# Fitting an antibody to an acidic helix and its hydrophobic flank

This site on a DUF6894 domain-containing protein from Microvirga mixes two kinds of chemistry. A helix carries carboxylates right beside hydrophobic side chains, with strands and loops along its flank. An antibody Fv has to cover the nonpolar surface while paying for any water it strips from the acids.

Target sequence: MPRLFFHVRFDHHSRSRDELGLDFPDVETACAEAVRAAKDLRDEFVAQGQNLRDYVIEVENVSGELVFRLPFSELFDA

Starting Fv: VH: EVQLQQSGPVLVKPGASVKISCKASGYLFTLFFMHWVRQSNGKSLEWIGRIFPQNGKTSYKHNFKDKASLTVDKSSSTAYMELHSLTSEDSAVYYCARGLLSYWGQGTTLTVSS VL: QAVVTQESALTTSPGETVTLTCRSSTGAVADNHYANWVQEKPDHLFTGLIAGTSRRVPGVPARFSGSLIGDKAALTITGAQTEDEAIYFCALHGNGVNVFGGGTKLTVL

Co-folded model of the target and the binder:
């Protein structure tokens, strides 16, 4: 069960790091959860009048390798 | 599976402060807002506020701005609500609920008795 | 500021379709109000049903659907069952806050 870390990038200079991570059965399951989280965050932030278009969820494994990247812009353009 | 486990019931005197905890598990704690809601008289629901655990930023309903303080401890995946200057009007069941009110804790009964 | 209004009570029968509504005092309910629907069953058991107007929470039965109908948010139960007897709350986002309606008591006879 890979442990994956879900960092949030707010812009070029700012990234909030996930120090704990969470164990998943596989990367595909983790990506599905990241998409659910991103949709909820989009709705919460847009309701508050905030723009998340430049936000990105960056999913890394324990080695620091990027295994999945989810730009929030993809949620607005769909 | 998503679980929100709240601290147990509290009985306090007027003027006291109390801190209610909400331990989250089974999901990406820092990626969802945590909301706090109370139910008085067993029927009406009042939204108190929310916190984004990623950065600790809070928003409160105006009438709760001086009553409640929301915090998180990311290392333990726990959200907290501190309630200040309690009166009998604050007696209610208090709930934490994960983003868009999709998953709810079991509730914490607060009784403020004179 | 905003007042969210729901029917106080509705009665239906097993197998029937029933629609609960959620109105805002400030105007038409739109997608940007992100209506959330929550079910309360006995013993203060709260369960989220619909997030963001129409997105069903995982595990919620398919008979529950959320939509906008006219100027209101709506929760539709297609083929109501006896275990659907409960109180249903809607919450609307607006101006940085959430506002709950008074709840609709649904009776299934």
């Amino acid at each position: 069960m890979p442990r994956l870390f879900f960092h949030v990038r707010f812009d070029h200079h700012s990234r909030s790091r996930d120090e704990l991570g969470l164990d998943f059965p596989d990367v595909e399951t983790a990506c599905a959860e990241a998409v659910r989280a991103a949709k909820d965050l989009r709705d919460e932030f847009v309701a508050q009048g905030q723009n998340l278009r430049d936000y990105v969820i960056e999913v890394e494994n324990v080695s620091g390798e990027l295994v999945f990247r989810l730009p929030f812009s993809e949620l607005f353009d769909a | 599976e998503v679980q929100l486990q709240q601290s147990g019931p509290v009985l306090v005197k007027p003027g006291a402060s109390v801190k209610i905890s909400c331990k989250a598990s089974g999901y990406l704690f820092t990626l969802f807002f945590m909301h706090w809601v109370r139910q008085s008289n067993g029927k009406s629901l009042e939204w108190i506020g929310r916190i984004f655990p990623q950065n600790g930023k809070t928003s409160y309903k105006h009438n709760f701005k001086d009553k409640a303080s929301l915090t998180v401890d990311k290392s333990s995946s726990t959200a907290y609500m501190e309630l200040h200057s309690l009166t009998s009007e604050d007696s209610a069941v208090y709930y934490c609920a994960r983003g868009l009110l999709s998953y709810w804790g079991q509730g914490t009964t607060l009784t403020v008795s004179s | 500021q905003a007042v969210v209004t729901q029917e106080s009570a509705l009665t239906t029968s097993p197998g029937e379709t029933v629609t609960l509504t959620c109105r805002s005092s400030t105007g038409a309910v739109a997608d940007n109000h992100y209506a959330n629907w929550v079910q309360e069953k006995p013993d203060h058991l709260f369960t989220g049903l619909i997030a963001g107007t129409s997105r069903r929470v995982p595990g919620v039965p398919a008979r529950f659907s959320g939509s906008l109908i006219g100027d209101k948010a709506a929760l539709t139960i297609t083929g109501a069952q006896t275990e659907d007897e409960a109180i249903y709350f809607c919450a609307l986002h607006g101006n940085g806050v959430n506002v709950f309606g008074g709840g609709t008591k649904l009776t299934v006879l």

All structures and outcomes here come from computer prediction, and none from experiment. Numbering is sequential along each chain rather than by an antibody scheme. Each mutant is compared with the parent sequence, meaning the best design up to that point.

## 1. Light-chain R55Y

R55Y, in CDR-L2, gives a large predicted loss. In the parent sequence, light-chain Arg55 forms salt bridges with target Asp40 and Asp43, despite lying near target Arg42. Tyrosine cannot supply that charge, which may be the cause, but the mutant's placement is too uncertain to read new contacts. Arginine stays.

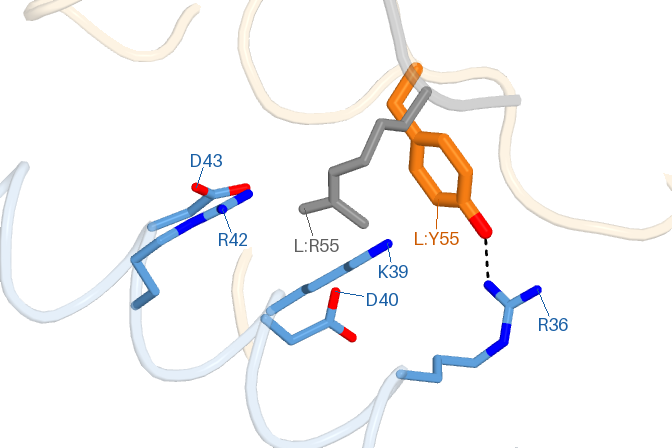
Light-chain R55Y, with the old side chain gray, the new one orange, and target residues including Asp40, Arg42 and Asp43 blue. The close-ups each come from a single predicted structure, whose polar contacts are dashed; some don't hold up in repeat predictions, and the text doesn't count them.

## 2. Heavy-chain F33W

F33W, in CDR-H1, is predicted to destabilize the complex severely. Heavy-chain Phe33 lies against Leu41, Glu44, Phe45 and Gln48 of the target helix. An indole may be too bulky there, although the mutant yields no reliable structure in which to check.

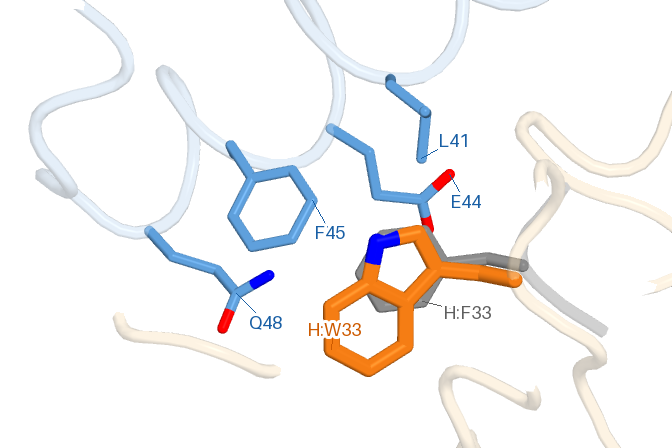
Heavy-chain F33W beside target Leu41, Glu44, Phe45 and Gln48.

## 3. Heavy-chain F32Q and L100N

Predicted affinity rises with F32Q in CDR-H1 and L100N in CDR-H3. Both original side chains press nonpolar surface against target Asp40, whereas both new amides hydrogen-bond to it. Heavy-chain position 100 keeps its backbone hydrogen bond to target Glu44, while heavy-chain Gln54 loses one to target Ser16.

Giving the acid polar neighbours probably helps, but neither mutation can be credited alone. Both enter the parent sequence.

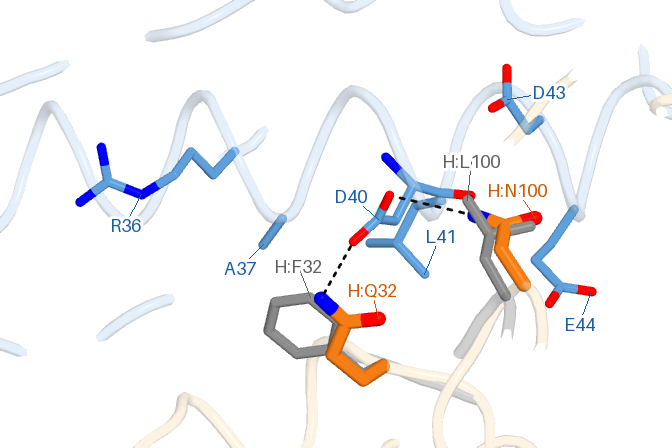
Heavy-chain F32Q and L100N with target Ala37, Asp40, Asp43 and Glu44.

## 4. Heavy-chain F33K and Q54S

For F33K with Q54S, in CDR-H2, the predicted effect is strongly negative. Heavy-chain Lys33 still reaches target Leu41, Glu44 and Phe45, but loses Gln48 and forms no salt bridge with the glutamate. Heavy-chain Ser54 keeps contact with target Val8 and adds Phe10, while heavy-chain Gln32 leaves target Asp40. A flexible, charged chain is plausibly a poor substitute for a ring, though the serine may share the blame.

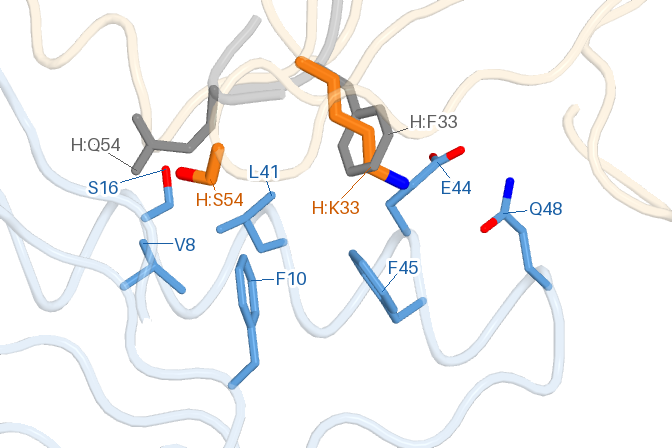
Heavy-chain F33K and Q54S with target Val8, Phe10, Leu41, Glu44 and Phe45.

## 5. Heavy-chain S102R

S102R, in CDR-H3, is predicted to stabilize the complex. The serine has no consistent contact with the target, but the arginine reaches target Asp40, joining heavy-chain Arg98 in salt-bridging it. Heavy-chain Gln32 moves from that acid to the backbone of target Ala37. Better charge pairing is the likely explanation, and the mutation is carried forward.

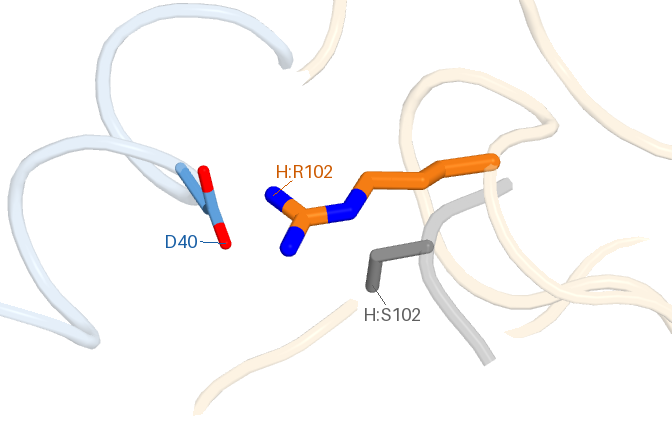
Heavy-chain S102R and target Asp40.

## 6. Heavy-chain F33Y

F33Y leaves predicted affinity essentially unchanged. Tyrosine preserves the ring's contacts along the helix and adds a hydrogen bond to target Gln48. That bond may only repay the cost of desolvating the hydroxyl. The parent sequence keeps phenylalanine.

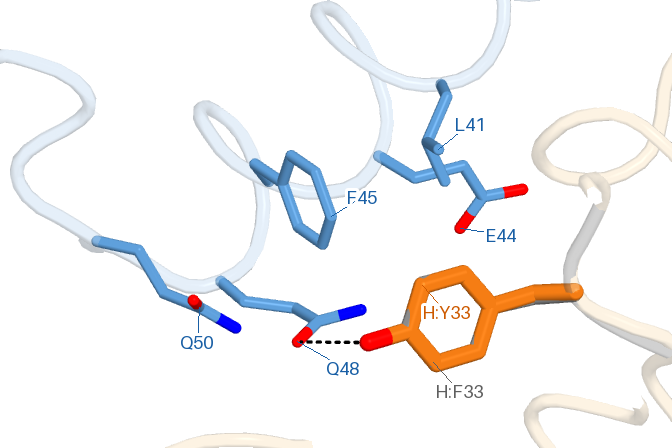
Heavy-chain F33Y among target Leu41, Glu44, Phe45, Gln48 and Gln50.

## 7. Heavy-chain N55D and light-chain Y34T

Combining N55D in CDR-H2 with Y34T in CDR-L1 brings a predicted loss. Heavy-chain position 55 only grazes target Phe10 and Ser16, before and after. Light-chain Tyr34 covers target Val46 and Ala47, whereas threonine scarcely reaches Ala47.

Light-chain His93 also loses a hydrogen bond to the target Ala47 backbone, and a new salt bridge from heavy-chain Arg50 to target Glu44 apparently fails to compensate. Either thinner packing or extra negative charge facing an acidic target could be responsible. Neither mutation is kept.

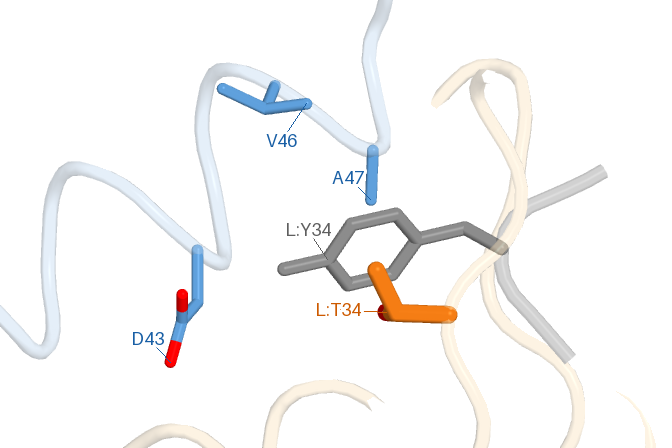
Light-chain Y34T near target Asp43, Val46 and Ala47.

## 8. Heavy-chain Q54H

The predicted effect of Q54H is positive. In the current parent sequence, the glutamine hydrogen-bonds to target Ser16 and the backbone of Phe6 and Val8, and rests against Arg17 and Asp18. Histidine retains most of this, trading the Val8 hydrogen bond for packing against target His7 and Val8. A flat, polar ring seems to suit these strands by adding surface while still hydrogen-bonding. Q54H joins the parent sequence.

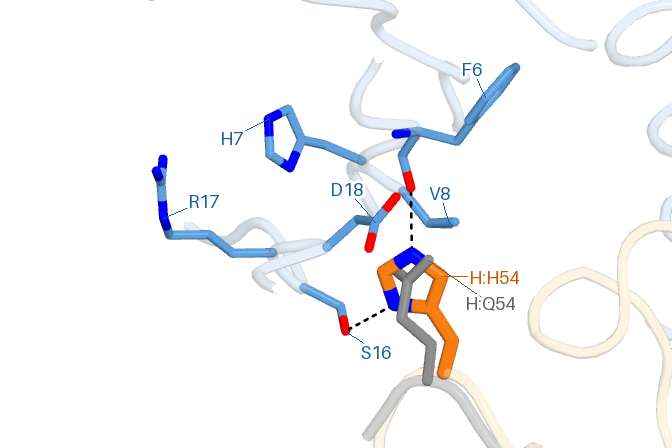
Heavy-chain Q54H with target Phe6, His7, Val8, Ser16, Arg17 and Asp18.

## 9. Heavy-chain F33T and H54N

Predicted affinity falls sharply with F33T and H54N. Threonine hydrogen-bonds to target Glu44 but gives up Leu41 and Gln48. Asparagine holds target Ser16 but loses His7, Arg17, Asp18 and the Phe6 backbone. The salt bridge from heavy-chain Arg98 to target Asp40 also disappears. Smaller polar residues apparently cannot replace the lost packing, though their separate costs are unknown.

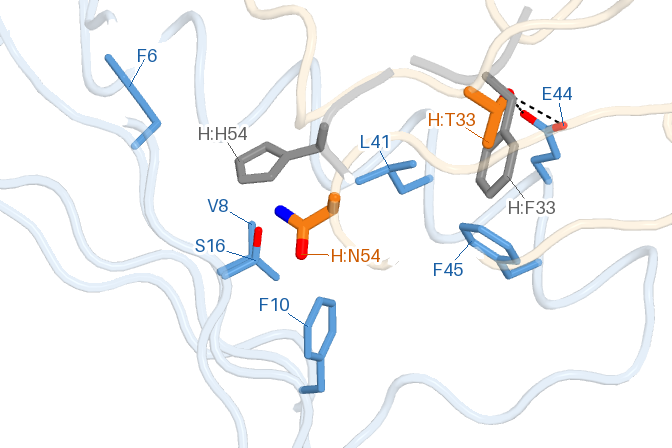
Heavy-chain F33T and H54N with target Phe6, Val8, Ser16, Leu41, Glu44 and Phe45.

## 10. Heavy-chain L28I and light-chain R55K

Together, L28I in CDR-H1 and R55K are predicted to be neutral. Isoleucine keeps the leucine's contact with target Glu33 and adds Phe6, Leu22 and Phe24. Lysine preserves the salt bridge to target Asp43 and adds one to Asp77, but approaches the like charge of target Arg42.

Set beside R55Y, this suggests that positive charge is what light-chain position 55 needs, although the paired mutations could be cancelling. Neither is adopted.

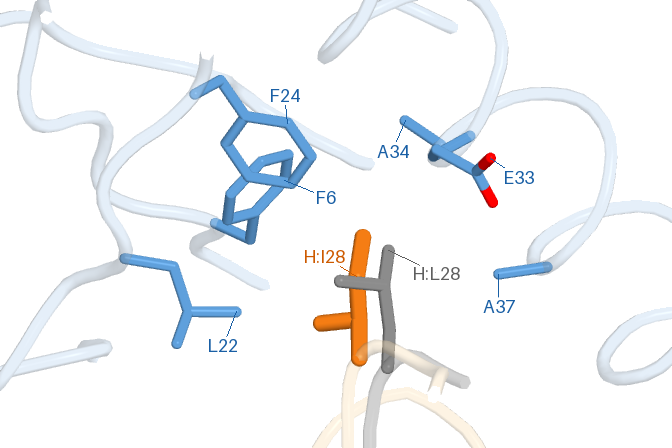
Heavy-chain L28I beside target Phe6, Leu22, Phe24 and Glu33.

## 11. Heavy-chain F33P and light-chain Y34T

A large predicted loss follows from F33P with Y34T. Of the phenylalanine's partners, proline keeps only target Glu44, and threonine loses the tyrosine's hold on target Ala47. The Fv shifts on the target, and heavy-chain His54 loses its bond to the target Phe6 backbone. Proline may distort CDR-H1 as well as removing the aromatic ring, but this mutant does not isolate it.

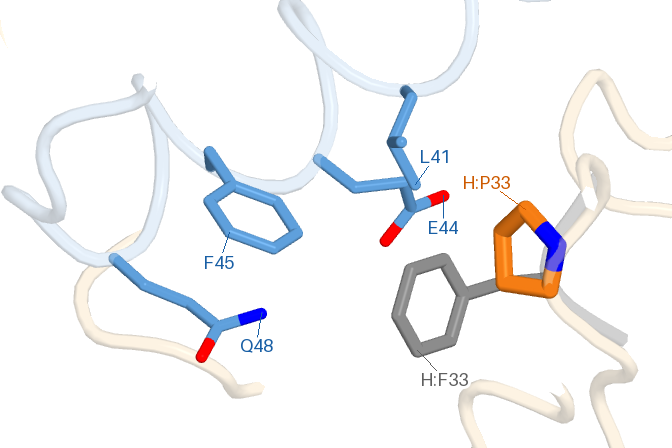
Heavy-chain F33P with target Leu41, Glu44, Phe45 and Gln48.

## 12. Light-chain Y34V

Y34V makes no appreciable difference to predicted affinity. Valine gives up target Ala47 and merely brushes Asp43, while heavy-chain Leu28 gains contact with target Phe6 and Phe24. The tyrosine stays, but its ring looks dispensable. That points towards heavy-chain N55D and F33P in the earlier pairs, with the caveat that valine is not threonine.

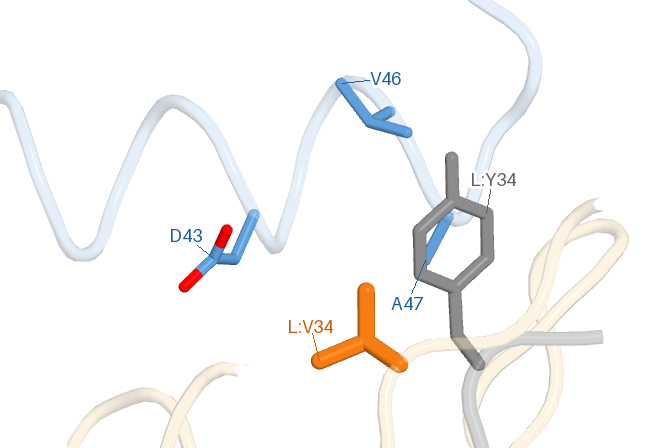
Light-chain Y34V near target Asp43, Val46 and Ala47.

## 13. Light-chain H93S and N95K

The predicted effect of H93S and N95K, both in CDR-L3, is neutral. Histidine sits against target Ala47 and Gln48, whereas serine makes only glancing contact with Ala47. Light-chain position 95 has no lasting partner as either residue, so the added charge probably goes unused. The parent sequence is unchanged.

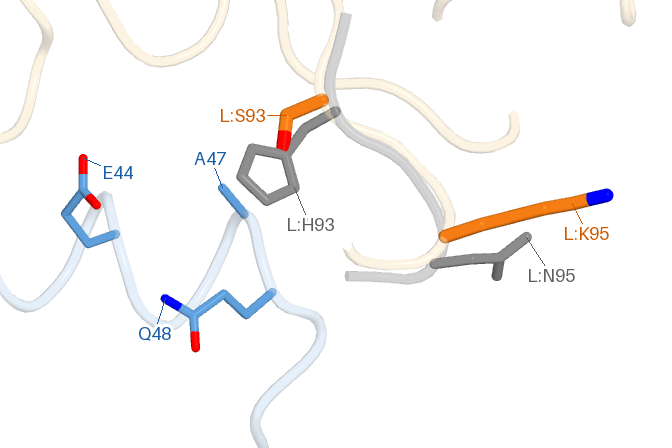
Light-chain H93S and N95K with target Glu44, Ala47 and Gln48.

## 14. Heavy-chain F52Y

F52Y, in CDR-H2, is predicted to destabilize the complex greatly. Either ring contacts target Leu41 and Phe45. Elsewhere, heavy-chain His54 loses target His7 and heavy-chain Leu28 gains target Phe6, changes that hardly explain so large an effect. The hydroxyl may be buried without a partner, but that is conjecture. Phenylalanine is retained.

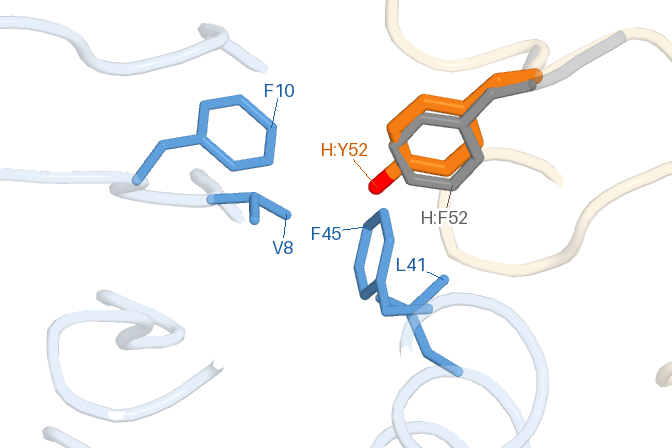
Heavy-chain F52Y among target Val8, Phe10, Leu41 and Phe45.

## 15. Light-chain H93S

With H93S alone, predicted affinity holds level. Serine again gives up target Gln48 and just skims Ala47. The histidine's packing therefore seems to contribute little, and light-chain N95K was probably not masking a loss earlier. The mutation is not carried forward.

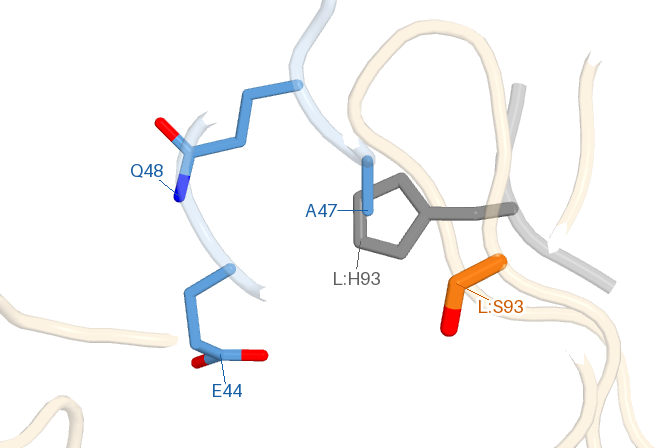
Light-chain H93S beside target Glu44, Ala47 and Gln48.

## What this target wants from a binder

The best design is mutant 8, carrying heavy-chain F32Q, Q54H, L100N and S102R. It shows a large predicted gain over the start, and its interface is modelled with confidence.

Final Fv: VH: EVQLQQSGPVLVKPGASVKISCKASGYLFTLQFMHWVRQSNGKSLEWIGRIFPHNGKTSYKHNFKDKASLTVDKSSSTAYMELHSLTSEDSAVYYCARGNLRYWGQGTTLTVSS VL: QAVVTQESALTTSPGETVTLTCRSSTGAVADNHYANWVQEKPDHLFTGLIAGTSRRVPGVPARFSGSLIGDKAALTITGAQTEDEAIYFCALHGNGVNVFGGGTKLTVL

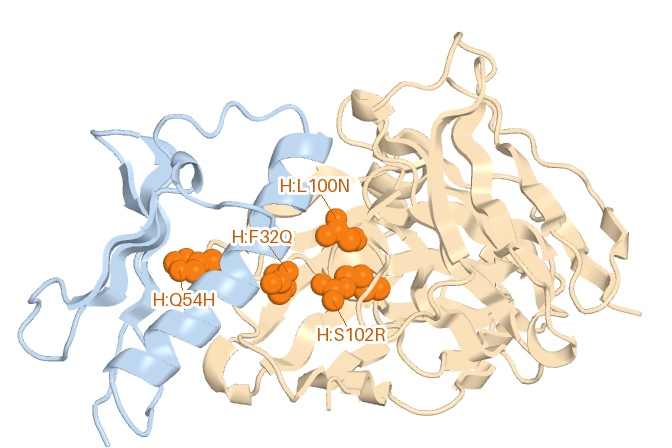
The whole final complex, with the target pale blue, the binder pale orange and the mutated side chains as orange spheres.

Around the acids, the predictions favor polar and positive partners. Target Asp40 takes heavy-chain Arg98 and Arg102, with amides jointly preferred to hydrophobes at heavy-chain positions 32 and 100. Target Asp43 appears to want a cation at light-chain position 55, while target Glu44 hydrogen-bonds to heavy-chain His35 and the heavy-chain Asn100 backbone.

Over target Leu41 and Phe45, they favor closely fitted rings: phenylalanine or tyrosine at heavy-chain position 33, and phenylalanine at 52. Histidine at heavy-chain position 54 suits the neighbouring strands, and light-chain positions 34 and 93 can accept smaller residues.

The predictions argue against tryptophan at heavy-chain position 33, and against tyrosine at heavy-chain 52 or light-chain 55. Lysine, threonine or proline at heavy-chain 33 and aspartate at heavy-chain 55 also look best avoided, though that evidence comes only from paired mutations.